Side-chain changes in a minibinder against a YdhG-like domain-containing protein

The target was a YdhG-like domain-containing protein.

Target sequence: MLTPLESFYLNQEEPLRGCFMALRDCILKQDEHITAEWKYKLPFFYFKGKMLCYLWIHKKYRQPYIGIVEGNRIAHPDLLQEKRARMKILLIAPERDLPVEKIGQILRAALALY

Starting binder sequence: EYELDLLIDMMVIVAILLSDTSFADEVNRRLSDIGEEIAKGNVKKAYEMFDDLVRDVEAFLNQ

Predicted complex (target, then binder):
Amino acid sequence: MLTPLESFYLNQEEPLRGCFMALRDCILKQDEHITAEWKYKLPFFYFKGKMLCYLWIHKKYRQPYIGIVEGNRIAHPDLLQEKRARMKILLIAPERDLPVEKIGQILRAALALY
Amino acid sequence: EYELDLLIDMMVIVAILLSDTSFADEVNRRLSDIGEEIAKGNVKKAYEMFDDLVRDVEAFLNQ
Repeated sequence: MLTPLESFYLNQEEPLRGCFMALRDCILKQDEHITAEWKYKLPFFYFKGKMLCYLWIHKKYRQPYIGIVEGNRIAHPDLLQEKRARMKILLIAPERDLPVEKIGQILRAALALY
Repeated sequence: EYELDLLIDMMVIVAILLSDTSFADEVNRRLSDIGEEIAKGNVKKAYEMFDDLVRDVEAFLNQ
């Protein structure tokens, strides 16, 4: 029986499914204390019991993104705040290789805030 | 879309703000209900439910 979190990943169509799964694995590898959680019907990631980031799809651009909970405290040219008060997002092109160096840079900066 | 993403930003802010209060369990339940409407594509209803939640949060914080 699939958990709701497993169903989120497995119900995505390609190329989104592979991209989301690769993003999940990349995020979890940043630190052993990061956990994957299903909160508010969204795939969240927590660090030591506190919200770190989440995954979703940008409706307008139809791209996966990583939402960084403490994003307003991180300076990076590819993080988009737009009208958000706290969070910033990193858009991910699902048909291209995952930008693992960029993701790692951003997530390490985020983890340092906790 | 920007409107939906703004709602998610505000939901996270509320969750963090109330996380160490006696209202936390109620907030988490209502945020989950809002998330269900988001998943169904009912963005207007999700906003209405969030506005209701904000009123109750303000009342809790002002007691």

All structures described here, and all gains, losses and neutral effects, were computed rather than measured.

The predicted affinity conferred by leucine in place of binder Asn28 fell far below that of the starting design, which served as the initial baseline. Asn28, in the second helix, had formed a hydrogen bond with target Tyr40, and the candidate could not be placed reliably on the target. Leucine is similar in size but has no polar group, which suggested that polarity mattered here.

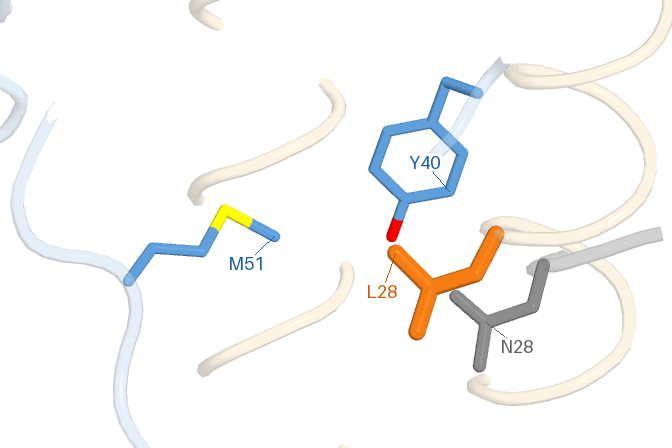
Leucine (orange) in place of binder Asn28 (gray), overlaid on the earlier pose, with target Tyr40 and Met51 (blue). In every panel, a dashed line is a polar contact in that particular model; a bond that most other predictions lack is treated as absent in the text.

Glutamine in place of binder Glu1 sharply lowered predicted affinity. The terminal glutamate had only grazed target Lys59, yet its neutral counterpart left the binder without a well-defined binding mode. A loss of electrostatic attraction may have contributed, but so slight a contact did not explain the size of the effect.

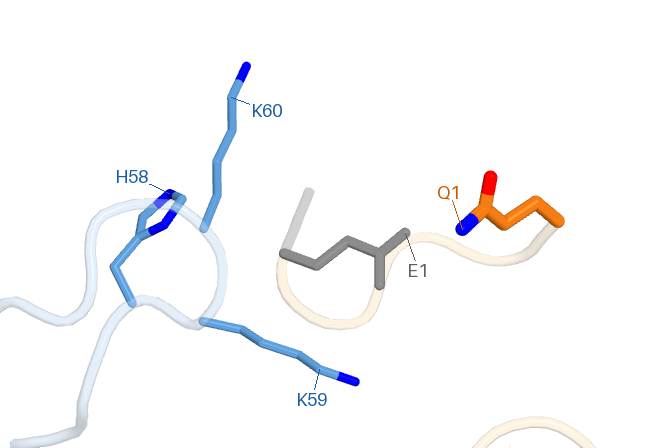
Glutamine in place of binder Glu1, overlaid on the earlier pose, with target His58, Lys59 and Lys60.

The candidate with phenylalanine in place of Met11 was predicted to bind much more weakly. Met11, in the binder's first helix, had made only marginal contact with target Tyr40, and no dependable complex emerged after the change. A rigid ring may have been harder to accommodate than flexible methionine, although the contacts did not establish this.

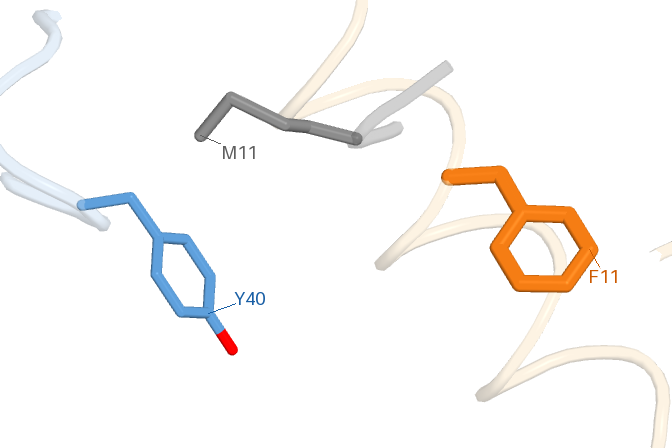
Phenylalanine in place of binder Met11, with target Tyr40.

With serine in place of Ile8, the binder ended up with lower modelled affinity. The first-helix isoleucine had rested against target Tyr54, whereas the candidate's position on the target was uncertain. Small, polar serine probably could not supply the nonpolar surface that the aromatic ring favored.

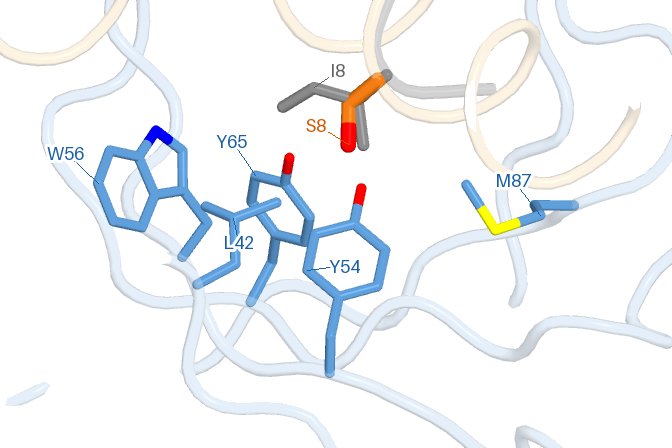
Serine in place of binder Ile8, overlaid on the earlier pose, with target Leu42, Tyr54, Trp56, Tyr65 and Met87.

The computed consequence of methionine in place of binder Asp9 was greatly weakened binding. From the first helix, Asp9 had lain against target Arg84 and Met87 and hydrogen-bonded to the backbone of Ala85, Arg86 and Met87. The candidate had no convincing bound arrangement, possibly because a long, nonpolar side chain fitted poorly so close to this target loop.

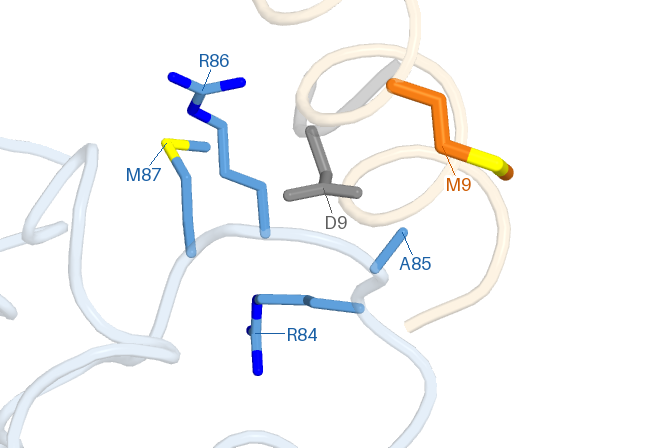
Methionine in place of binder Asp9, overlaid on the earlier pose, with target Arg84, Ala85, Arg86 and Met87.

When the binder carried glutamine in place of Glu1 and tryptophan in place of Asp9, predicted binding went down steeply. Neither the light touch on target Lys59 nor the contacts with the target's Arg84 to Met87 loop could be confirmed, because the modelled complex was unreliable. Tryptophan plausibly crowded the loop, but the glutamine alone had already caused a large loss, so the tryptophan's share was unknown.

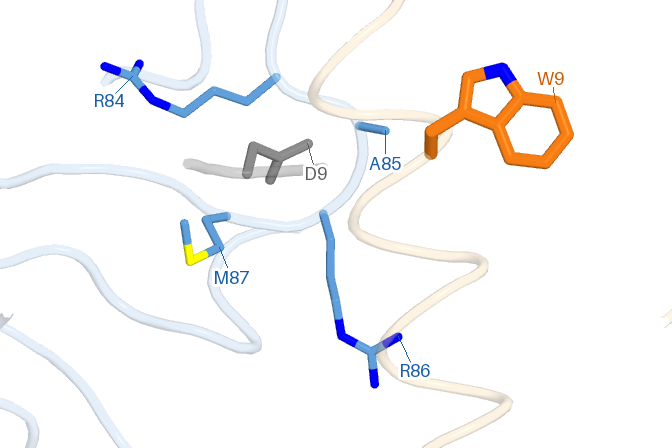
Tryptophan in place of binder Asp9, overlaid on the earlier pose, with target Arg84, Ala85, Arg86 and Met87.

The affinity expected from glutamate in place of binder Leu31 trailed that of the baseline. Leu31 had packed against target Tyr40 from the second helix, and the candidate found no clear placement. Putting a carboxylate against the ring probably sacrificed hydrophobic contact and added the cost of stripping water from a charge.

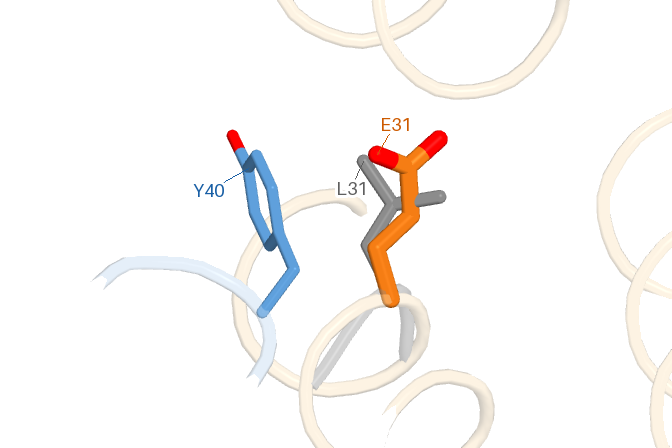
Glutamate in place of binder Leu31, overlaid on the earlier pose, with target Tyr40.

Lysine in place of binder Ser32 greatly reduced computed affinity. The second-helix serine had only brushed target Tyr40 and Lys41, and with lysine the binding geometry became uncertain. A long, positive side chain may have been both crowded there and repelled by target Lys41.

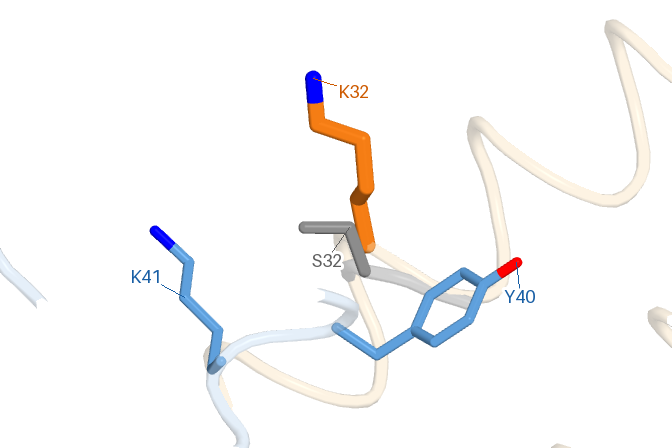
Lysine in place of binder Ser32, with target Tyr40 and Lys41.

The combination of aspartate in place of binder Ile13 and valine in place of binder Ala39 was predicted to enhance affinity. Ile13, in the first helix, had leaned on target Arg86; aspartate kept that contact and added a salt bridge. In the second helix, Ala39 had lacked a steady partner, while valine lightly touched target Lys41 and Trp56. Binder Ile16 also gained contact with target Met51. The charge pair offered a plausible explanation, but neither change was tested alone. Both were carried forward into the new baseline.

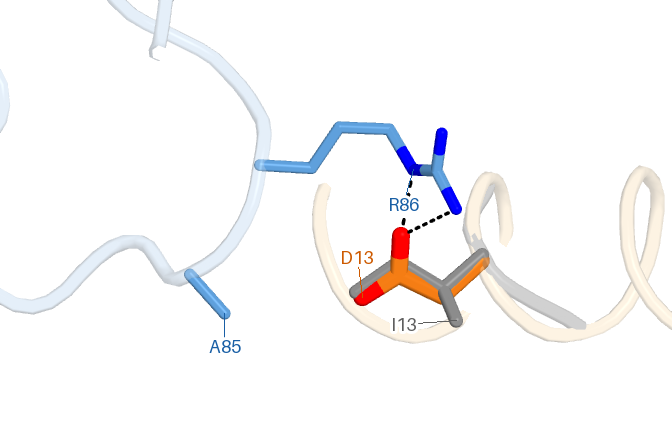
Aspartate in place of binder Ile13, with target Ala85 and Arg86.

As for arginine in place of Asn28, the binder ended up binding far worse in the prediction. Asparagine had both hydrogen-bonded to and packed against target Tyr40, while the candidate yielded no trustworthy complex. Arginine can also form hydrogen bonds, so its length, or its positive charge near target Lys39, was the likelier difficulty.

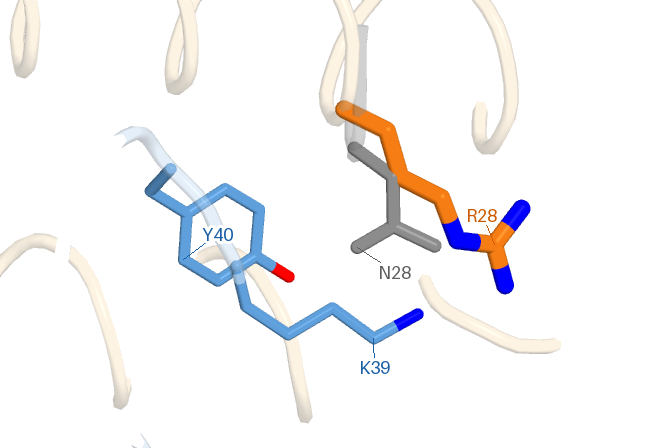
Arginine in place of binder Asn28, with target Lys39 and Tyr40.

The predicted result of glutamate in place of binder Leu4 was greatly strengthened binding. Leucine, early in the first helix, had made no consistent contact with the target. Glutamate accepted a hydrogen bond from target Trp56 and lay against target Lys59, forming a salt bridge. Its carboxylate appeared well suited to an indole donor and a positive charge lying close together. Elsewhere, binder Ser32 gained a hydrogen bond to target Lys41, and binder Glu36 lost its packing on that lysine. This candidate became the baseline.

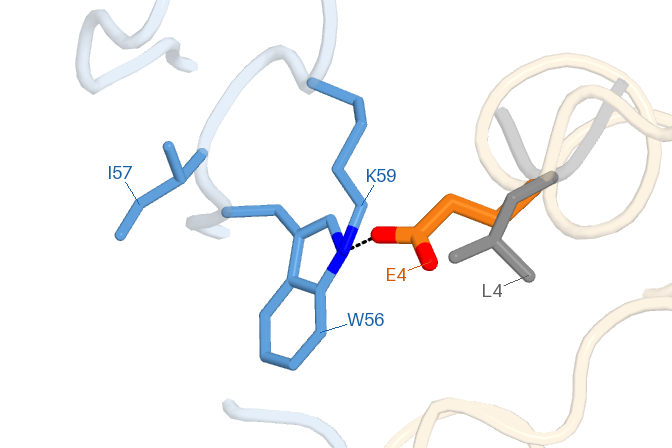
Glutamate in place of binder Leu4, with target Trp56, Ile57 and Lys59.

When methionine was put in place of the binder's new Glu4, modelled binding dropped sharply. The hydrogen bond to target Trp56 and the salt bridge with target Lys59 gave way to a glancing contact with the tryptophan. Binder Asp9 and Asp13 also lost contacts with target Arg86. Since both leucine and methionine fared much worse than glutamate, the position appeared to depend on polar interactions more than on bulk.

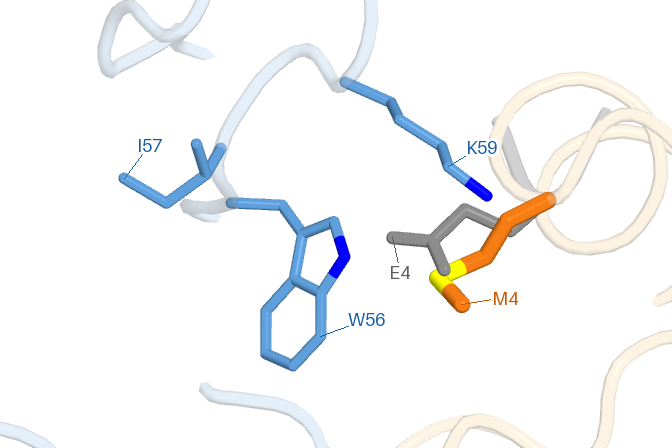
Methionine in place of binder Glu4, with target Trp56, Ile57 and Lys59.

The computed affinity with threonine in place of binder Ser32 roughly equalled that of the baseline. Serine's hydrogen bond to target Lys41 was replaced by packing against the same residue, and binder Glu36 gained a salt bridge with it. These exchanges may have offset one another, and serine was retained.

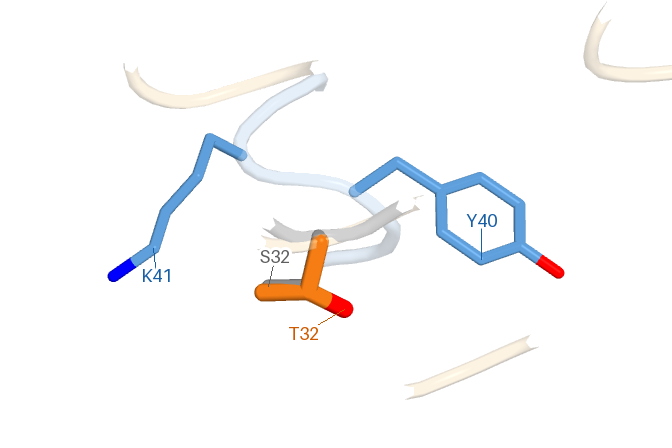
Threonine in place of binder Ser32, with target Tyr40 and Lys41.

Aspartate in place of binder Asn28 left predicted affinity essentially unchanged. Close to asparagine in shape, it kept the hydrogen bond and packing with target Tyr40 and added a salt bridge to target Lys39, which brought no evident benefit. Taken with the leucine and arginine results, this pointed to a need for a short, polar side chain. Asparagine stayed in the baseline.

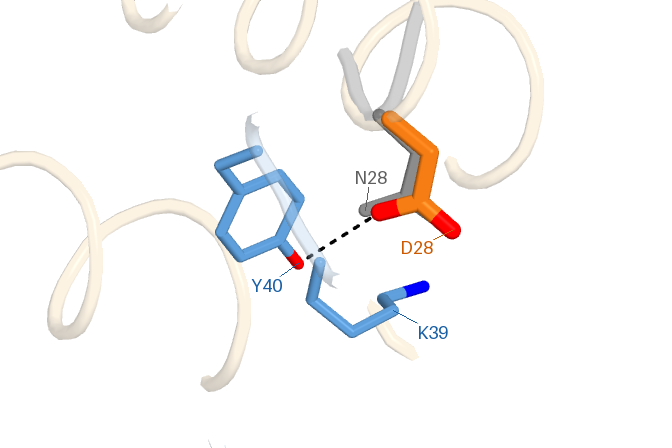
Aspartate in place of binder Asn28, with target Lys39 and Tyr40.

The pairing of methionine in place of binder Val12 with alanine in place of binder Gly35 was modelled as strongly affinity-lowering. Val12, in the first helix, had occupied a hydrophobic patch formed by target Phe44, Met51, Val69 and Met87. Methionine kept Phe44 and Met87 and reached target Tyr40, but lost Met51 and Val69. In the second helix, alanine pressed on target Tyr40 and Lys41, which glycine had scarcely touched. Packing was also lost at binder Asp5, Ile8 and Asp13, although Asp5 gained a hydrogen bond to target His58. The added bulk may have shifted the binder, but the two changes could not be assessed separately.

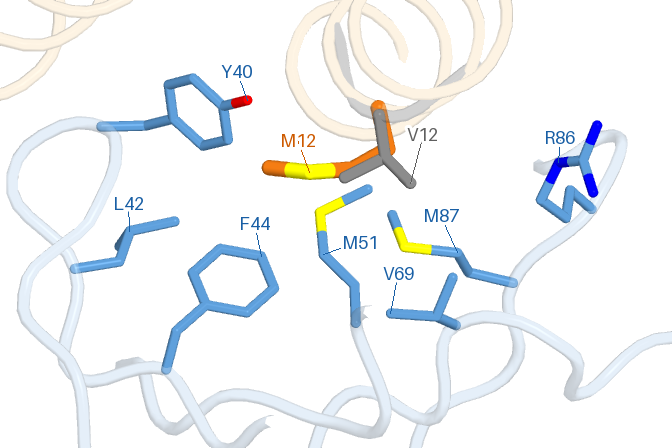
Methionine in place of binder Val12, with target residues including Tyr40, Phe44, Met51, Val69 and Met87.

With methionine in place of Ala15 and glutamine in place of Ser32, the binder was expected to bind far worse. Ala15, in the first helix, had sat against target Tyr40, whereas methionine only skimmed target Tyr40 and Met51. Glutamine lost serine's hydrogen bond to target Lys41 and made only faint contacts. Binder Ile16 and Asn28 lost packing on target Met51 and Tyr40, respectively, while binder Glu36 gained packing on Lys41. Larger side chains thus made poorer contacts, suggesting limited room around target Tyr40, though either change could have been responsible.

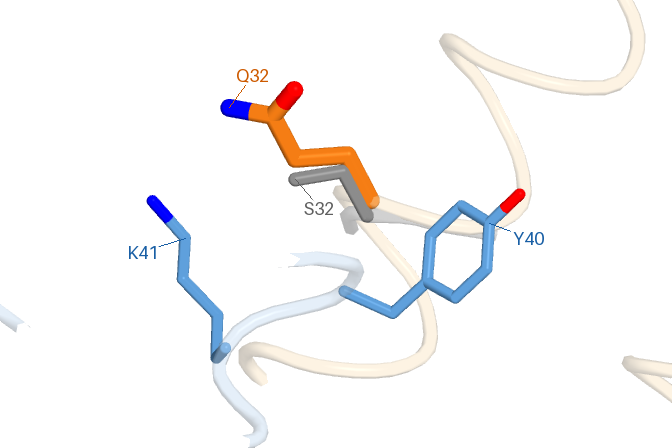
Glutamine in place of binder Ser32, with target Tyr40 and Lys41.

The modelled consequence of leucine in place of binder Ile16 was preserved binding. Isoleucine had reached target Met51 and Arg86 from the first helix, and leucine kept only the Arg86 contact. The contact with Met51 therefore seemed dispensable at this position, and the change was not carried forward.

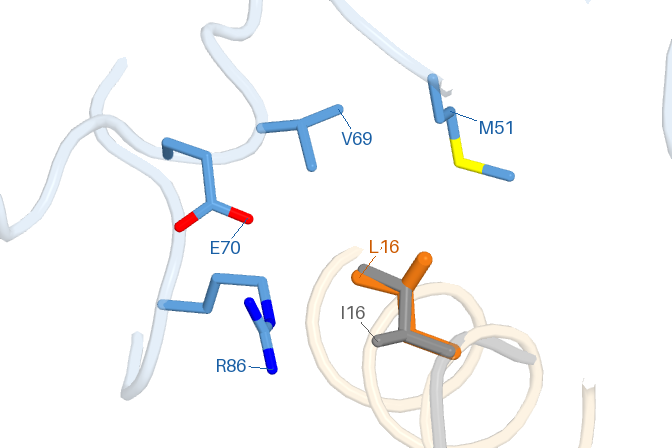
Leucine in place of binder Ile16, with target Met51, Val69, Glu70 and Arg86.

When serine was put in place of binder Asp9, predicted binding went up. Serine still nestled against target Arg84 and Met87 but gave up aspartate's hydrogen bonds to the loop backbone. Binder Asp5 exchanged its hydrogen bond and packing with target Tyr65 for the same contacts with target His58, and came near the like-charged target Glu82. Binder Asp13 lost packing on target Arg86 but kept the salt bridge. These contacts did not readily explain the gain. Given the methionine result, small size may have mattered more than the backbone bonds, and a neutral hydroxyl may have been easier to bury than a carboxylate. The candidate became the baseline.

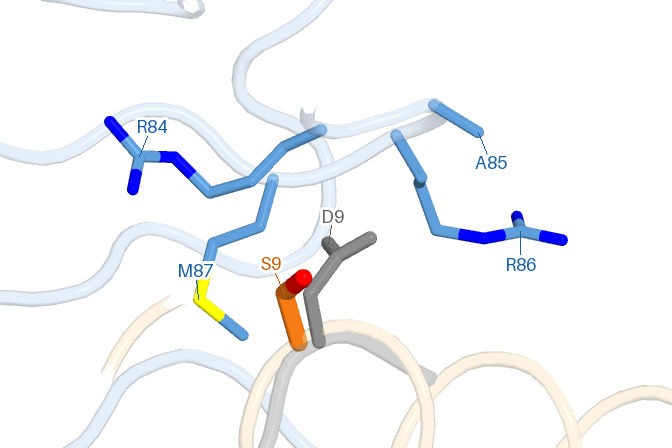
Serine in place of binder Asp9, with target Arg84, Ala85, Arg86 and Met87.

The predicted affinity conferred by glutamate in place of binder Asp13 about matched that of the baseline. The longer side chain traded the salt bridge with target Arg86 for packing on that residue and a hydrogen bond to its backbone. Among other shifts, binder Asp5 lost its salt bridge with target Arg84 but gained hydrogen bonds to target Tyr65 and the Lys59 backbone, and binder Ile38 lost packing on target Trp56. Gains and losses apparently balanced, and aspartate was kept.

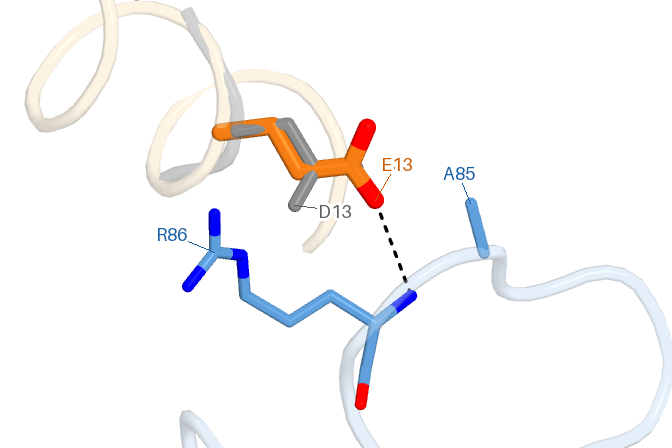
Glutamate in place of binder Asp13, with target Ala85 and Arg86.

The best design overall carried glutamate in place of Leu4, serine in place of Asp9, aspartate in place of Ile13 and valine in place of Ala39. It was predicted to bind far better than the starting design, and its interface was modelled with confidence.

Final binder sequence: EYEEDLLISMMVDVAILLSDTSFADEVNRRLSDIGEEIVKGNVKKAYEMFDDLVRDVEAFLNQ

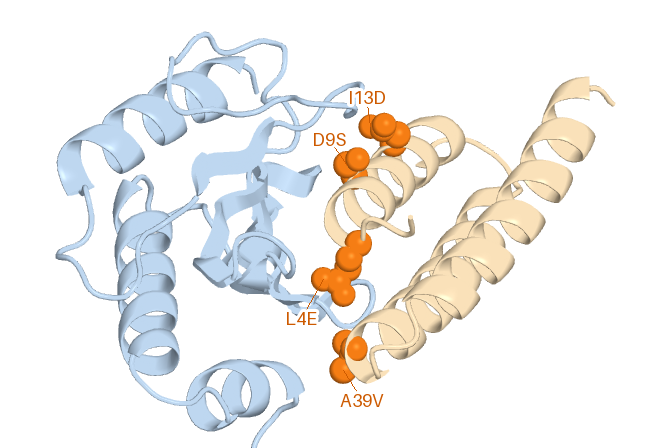
The whole final complex, with the target in pale blue, the binder in pale orange and the side chains that differ from the start as orange spheres.

Taken together, the predictions favored a first helix with a compact hydrophobic center flanked by acidic residues. At the center, binder Ile8 met target Leu42 and Tyr54, and binder Val12 met target Phe44, Met51, Val69 and Met87. Among the acids, binder Glu4 gave the clearest single gain by engaging target Trp56 and Lys59, while binder Glu3, Asp5 and Asp13 paired with target Lys83, Arg84 and Arg86, respectively. Binder position 9 did best with small, neutral serine, position 13 accepted either acid, and position 16 accepted isoleucine or leucine.

On the binder's second helix, the predictions favored asparagine or aspartate at position 28 and hydrophobic leucine at position 31, both against target Tyr40, with serine or threonine at position 32 beside target Lys41. Binder Ile38 and Val39 added packing on target Trp56 and Lys41, respectively. The predictions argued against long, positive side chains at binder positions 28 and 32, nonpolar ones at 4, 9 and 28, polar replacements at 8 and 31, phenylalanine at 11 and glutamine at 1. Extra bulk at positions 12 and 35, or at 15 and 32, was also disfavored, although that evidence came only from paired changes.